# Shaping a minibinder against the TcmJ cupin domain

A phenylalanine on one strand of the target meets the starting binder in two ways: its backbone pairs with a binder strand, and it also packs against a binder helix. The target is the cupin type-2 domain of TcmJ, a tetracenomycin polyketide synthase protein from Streptomyces glaucescens, and the binder has 81 residues. All structures and binding outcomes here are predicted, not measured.

Target sequence: HIELAPGESVTEHYHPFSDKYLYLIEGSLVVRVNGEEVRLERDEALFVTRGQRHRIENRGNVPARVV

Starting binder: QETIVFRPDDPSNSGEELIIATEILRDIAREMGSPELVEGFEERIAAAKRLRDMGEGASAEQIRALLAEILDLMRQLAALQ

Computed backbone of the complex, before any changes:
Amino acid sequence: HIELAPGESVTEHYHPFSDKYLYLIEGSLVVRVNGEEVRLERDEALFVTRGQRHRIENRGNVPARVV
Amino acid sequence: QETIVFRPDDPSNSGEELIIATEILRDIAREMGSPELVEGFEERIAAAKRLRDMGEGASAEQIRALLAEILDLMRQLAALQ
Repeated sequence: HIELAPGESVTEHYHPFSDKYLYLIEGSLVVRVNGEEVRLERDEALFVTRGQRHRIENRGNVPARVV
Repeated sequence: QETIVFRPDDPSNSGEELIIATEILRDIAREMGSPELVEGFEERIAAAKRLRDMGEGASAEQIRALLAEILDLMRQLAALQ
């Protein structure tokens, strides 16, 4: 899993050969995908199928822990 | 293809969305080498298919129960990663 500090982001990318999920263990996260922003709170997840570009960002003020 | 948002307190996902999401989780559990989690997710996939087949007959309570069960398995899967 990864941890994002407040204000930290992961550059837009995609997974060409596998479907993935983002499961939020702690904190909050904003995901930009398909021209939309999706907000995740603890115990929420986003399932991203292969080839979908996404960017994640911690816009909160506490660390975000994501699997 | 599609983006599916899982929210354990929100029964708004369609049965098809829950099937797809749970199949992704099952496949990840298989990659992690956990036959127990694979079996658990297979049971949840079957439950999601039954709710899909019920259509409007599936209650919010039934959907929330399935969401809670999926969350429990997802927490276990996360502990392996």

That phenylalanine is the target's Phe47. The binder's first helix also touches target Asp19 and Tyr21, while its third helix lies across target Tyr21, Tyr23 and Asp43. Each trial makes one or more swaps in the working design, the best binder so far, and is compared with it.

## The third helix and the binder strand

The first trial is Met74→Trp. This third-helix methionine rests against target Tyr21, Tyr23 and Ala45. The swap seems to hurt predicted binding badly and is dropped. The binder can no longer be placed reliably, perhaps because a rigid indole cannot fit where a flexible chain did.

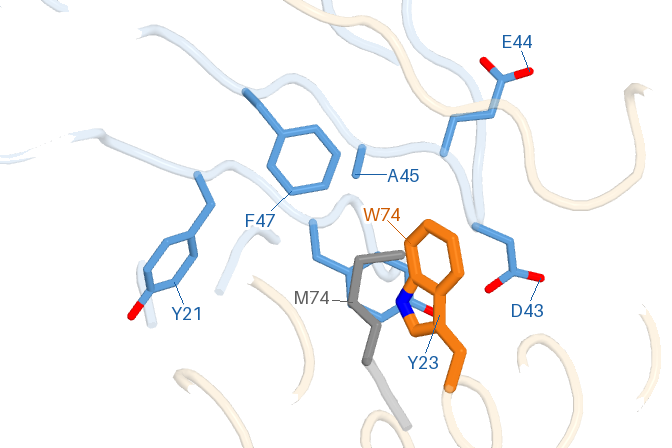
Met74→Trp near target Tyr21, Tyr23 and Ala45, with the old side chain gray, the new one orange and target residues blue. Only one of the repeated predictions is pictured each time, with dashes for its possible hydrogen bonds; a bond that most other predictions lack is treated as absent in the text.

Thr3→Ser changes a strand residue that hydrogen-bonds to target Asn34 and touches target Leu46. The modelled complex seems about as tightly bound, and threonine stays. Serine only grazes the target, suggesting that those contacts contribute little.

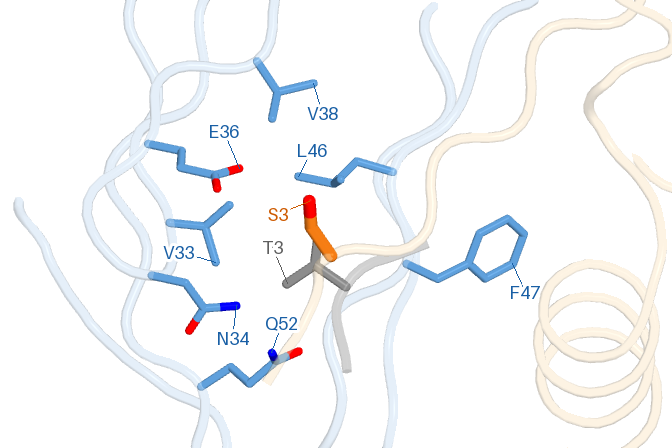
Thr3→Ser beside target Val33, Asn34 and Leu46.

## The helices over the target's tyrosines

Ile28→Phe alters a first-helix residue lying against target Tyr21. Against the working design, predicted binding is stronger, and the swap is kept. Phenylalanine touches the same tyrosine, plausibly with a broader, aromatic surface. Elsewhere, binder Glu2 gains backbone hydrogen bonds to target Thr49 and Gln52, while binder Met74 leaves target Tyr21.

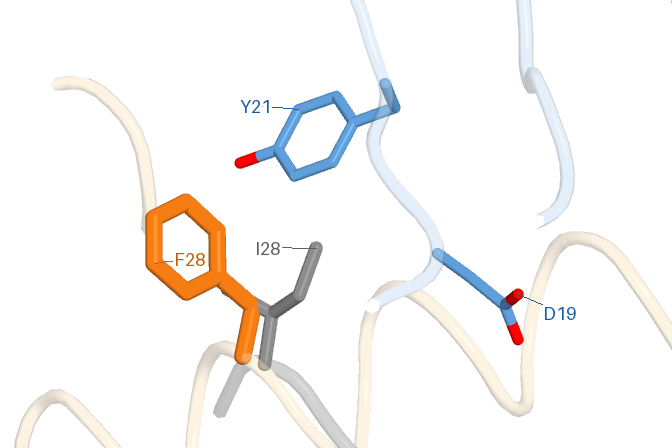
Ile28→Phe beside target Asp19 and Tyr21.

Next comes Glu2→Tyr/Phe28→Arg/Met74→Ile. The glutamate's backbone bonds to target Thr49 and Gln52, the phenylalanine touches target Tyr21, and the methionine meets target Tyr23 and Ala45. The set seems to hurt predicted binding greatly and is dropped. Binder Tyr2 adds packing against target Thr49, but binder Ile74 retains only target Ala45. Binder Arg28 hydrogen-bonds to target Tyr21 and approaches the like-charged target Arg50. Repulsion or lost packing may contribute, though no single swap can be blamed.

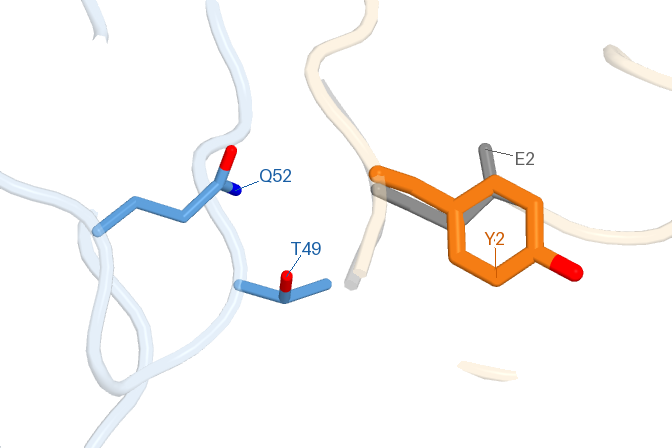
Glu2→Tyr beside target Thr49 and Gln52.

Met74→Ile alone again replaces the side chain touching target Tyr23 and Ala45. The modelled complex seems more loosely bound, so methionine stays. Isoleucine reaches only the tyrosine, and binder Glu2 loses its backbone bonds to the target. A shorter, branched side chain may shift how the binder sits.

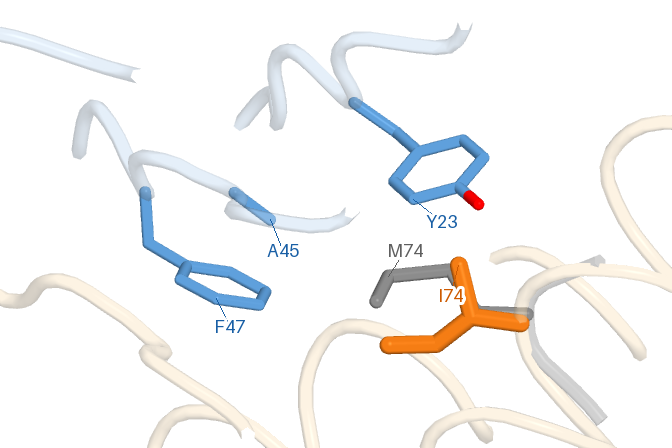
Met74→Ile among target Tyr23, Ala45 and Phe47.

Arg75→Lys changes the third helix's salt-bridge partner for target Asp43. Compared with the working design, predicted binding is roughly equivalent, and arginine stays. Lysine forms the same bridge, so either positive side chain appears to serve.

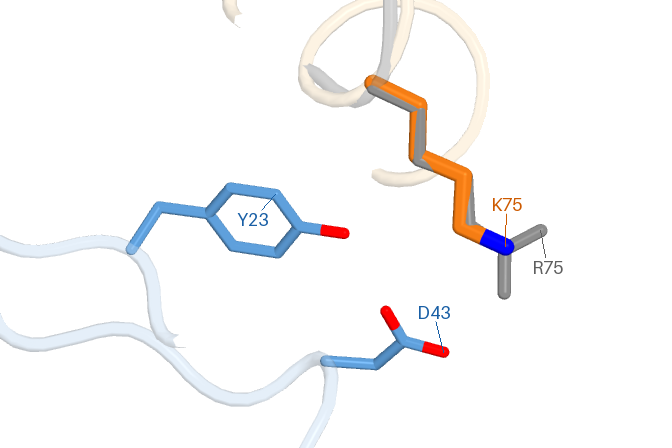
Arg75→Lys beside target Tyr23 and Asp43.

## The amino terminus and the helices

Gln1→Ser replaces a residue that hydrogen-bonds to the backbone of target Arg50 and leans on target Gln52. The swap seems not to matter for predicted binding and is not adopted. Serine loses the bond but keeps the packing, which may suffice here.

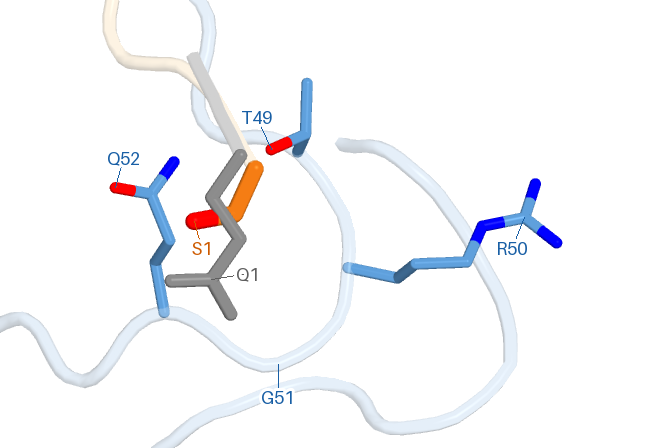
Gln1→Ser beside target Arg50 and Gln52.

In Glu2→Tyr/Glu23→Lys/Met74→Ile, the first glutamate bonds through its backbone to target Thr49 and Gln52, the second, on the first helix, has no stable target contact, and the methionine touches target Tyr23 and Ala45. The modelled complex seems slightly more tightly bound, and all three swaps are kept. Tyrosine preserves the backbone bonds, lysine finds no steady partner, and isoleucine touches only target Tyr23. Binder Thr3 and Leu77 gain packing against target Val33 and Tyr21, respectively, but this trial cannot apportion the credit.

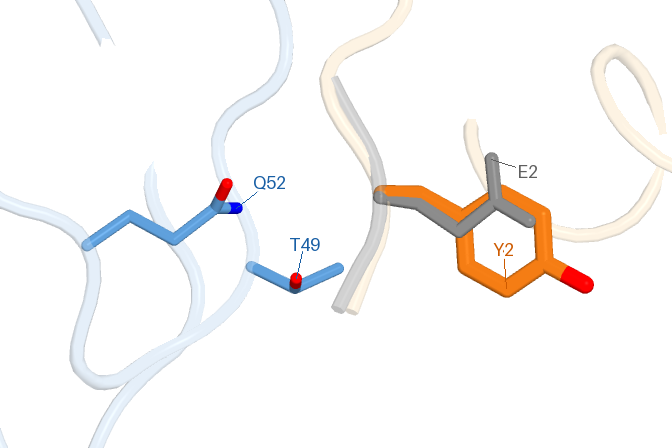
Glu2→Tyr with target Thr49 and Gln52.

Gln1→Ser is tried in this new background, where glutamine still contacts target Arg50 and Gln52. Against the working design, predicted binding is slightly weaker, so glutamine stays. Serine merely brushes target Thr49 and Gln52, and may be too short to hold this loop well.

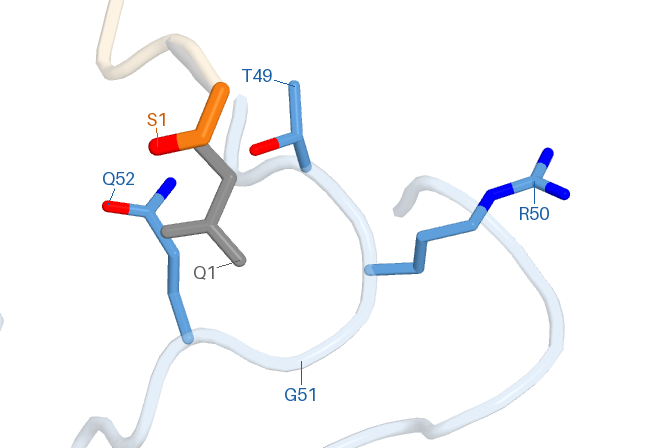
Gln1→Ser near target Thr49, Arg50 and Gln52.

Phe28→Arg replaces a ring now resting against target Lys20 and Tyr21. The swap seems to help predicted binding and is carried forward. Arginine lies against that tyrosine, as binder Ile24 now does, although the binder strand loses some packing. Its long chain and flat, charged tip may suit an aromatic neighbor.

The working design now differs from the much poorer Glu2→Tyr/Phe28→Arg/Met74→Ile variant only by Glu23→Lys. That swap therefore matters to the prediction in this background, though direct contacts do not explain why.

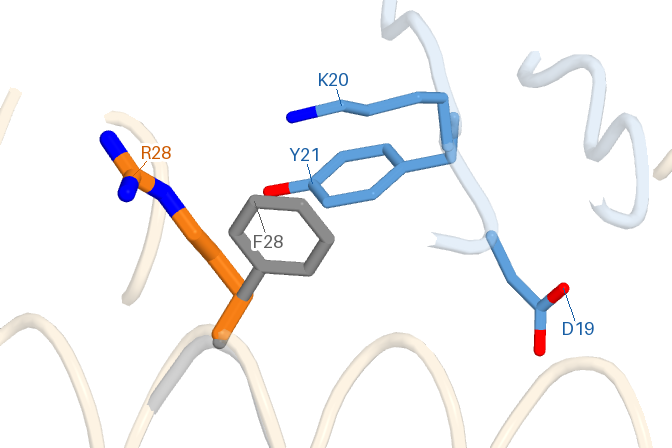
Phe28→Arg beside target Asp19, Lys20 and Tyr21.

With binder Arg28 in place, Gln1→Ser again removes the glutamine contacting target Arg50 and Gln52. The modelled complex seems more loosely bound, and the swap is dropped. Serine hydrogen-bonds to target Gln52, while binder Phe6 leaves target Phe47 and binder Ile24 leaves target Tyr21. The cost of this swap apparently depends on the rest of the binder.

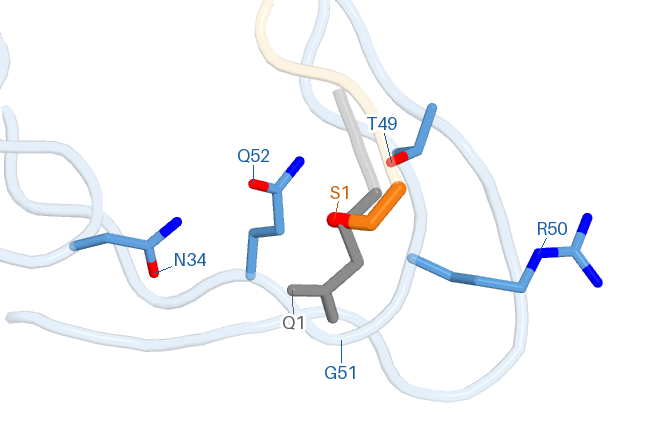
Gln1→Ser alongside the target loop from Thr49 to Gln52.

Tyr2→Glu replaces a residue that rests on target Thr49 and bonds through its backbone to target Thr49 and Gln52. Relative to the working design, predicted binding is weaker, so tyrosine stays. Glutamate retains only a backbone hydrogen bond to the threonine. The ring may help hold the binder's backbone in position for pairing.

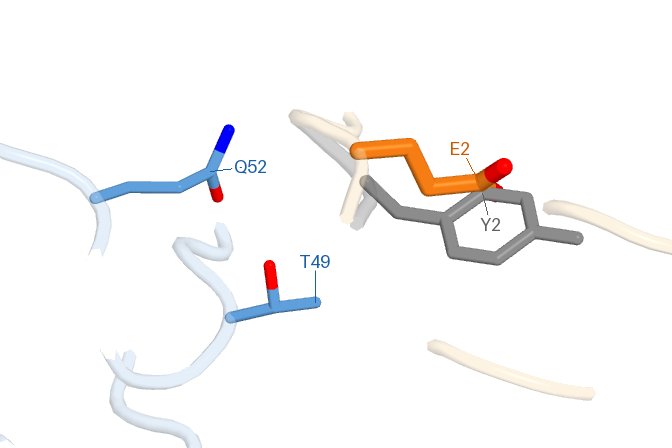
Tyr2→Glu beside target Thr49 and Gln52.

## The paired strand and its surroundings

Thr3→Trp/Arg7→Gln/Ile20→His spans the strand, the following loop and the first helix. The threonine contacts target Val33 and Gln52, the arginine forms a salt bridge with target Glu44 and bonds to the backbone of target Arg39, and the isoleucine skims target Thr49. The set seems to hurt predicted binding severely and is dropped. No reliable bound arrangement emerges. Crowding by tryptophan and loss of the salt bridge are both plausible causes, but neither is tested alone.

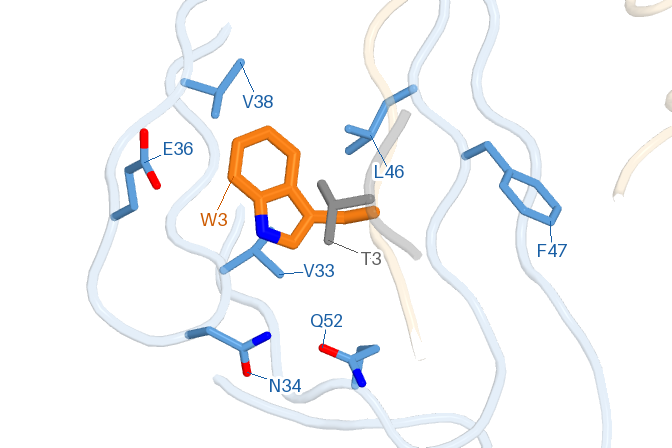
Thr3→Trp among target Val33, Asn34, Leu46 and Gln52.

Ile4→Leu changes the strand residue that pairs backbones with target Phe47 and packs against it. The modelled complex seems far more loosely bound, and isoleucine stays. With no dependable placement, there are no new contacts to inspect. The two residues are isomers, so shape is the likely issue: isoleucine branches next to the backbone, which favors strands and may fit the ring better.

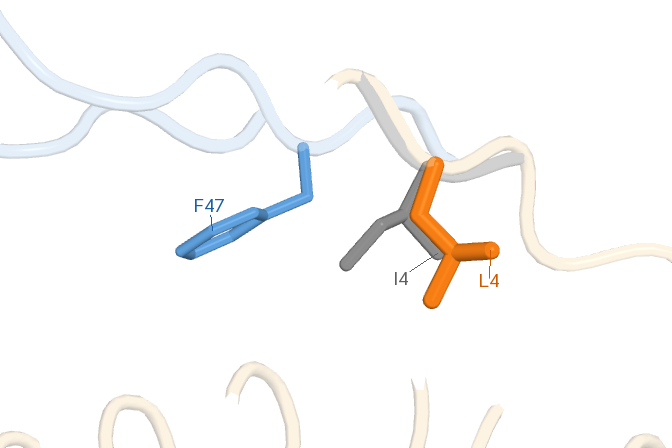
Ile4→Leu beside target Phe47.

In Tyr2→Arg/Arg28→Ala/Glu69→Arg, the tyrosine contacts target Thr49 and Gln52, the arginine lies on target Tyr21, and the third-helix glutamate has no lasting target contact. Against the working design, predicted binding is weaker, and the set is dropped. Binder Arg2 keeps the backbone bonds without the packing, and binder Ala28 still touches target Tyr21, but binder Gln81 loses target Tyr21 and Val67. Reduced packing may be responsible, though the swaps' effects cannot be separated.

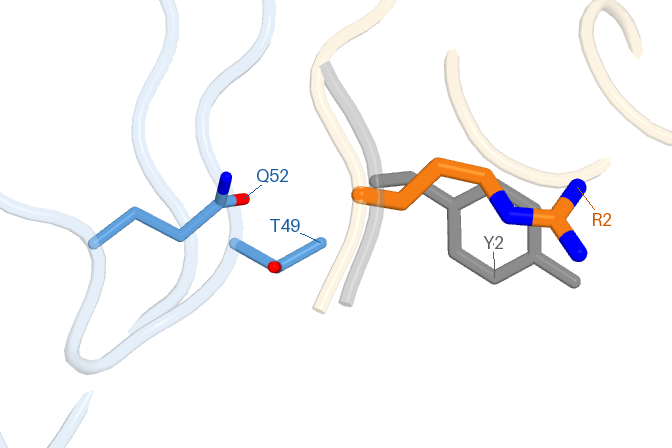
Tyr2→Arg beside target Thr49 and Gln52.

## The whole interface

The best design in the series carries Glu2→Tyr/Glu23→Lys/Ile28→Arg/Met74→Ile relative to the start, and its predicted binding is far better.

Final binder: QYTIVFRPDDPSNSGEELIIATKILRDRAREMGSPELVEGFEERIAAAKRLRDMGEGASAEQIRALLAEILDLIRQLAALQ

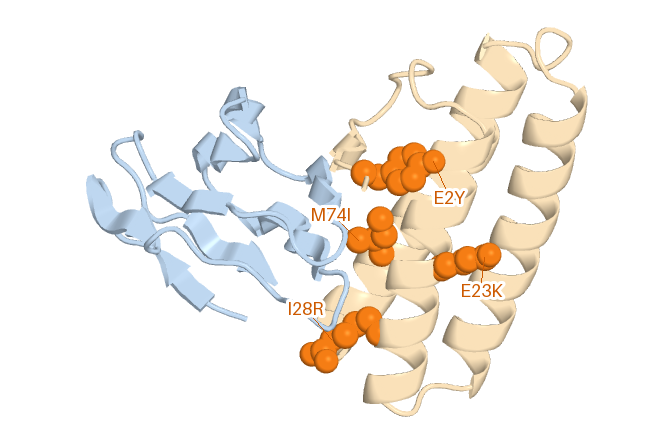
The final complex, with the target pale blue, the binder pale orange and side chains that differ from the start as orange spheres.

The predictions favor a binder whose Tyr2, Ile4 and Phe6 pair backbones with target Thr49, Phe47 and Ala45. On the binder, they strongly prefer isoleucine to leucine at position 4 and, in the final background, tyrosine to glutamate at position 2 and glutamine to serine at position 1.

The favored model covers target Phe47 and Tyr21 with hydrophobic binder Ile24 and Leu25, and sets a long or aromatic side chain at binder position 28 against that tyrosine. Arginine does best there when binder Lys23 accompanies it. Positive side chains at binder positions 7 and 75 meet target Glu44 and Asp43, with lysine an acceptable alternative at 75.

The predictions argue against tryptophan at binder position 74, where even isoleucine is unfavorable alone and is retained only as part of a combination. They also caution against assuming that a swap behaves alike in every background.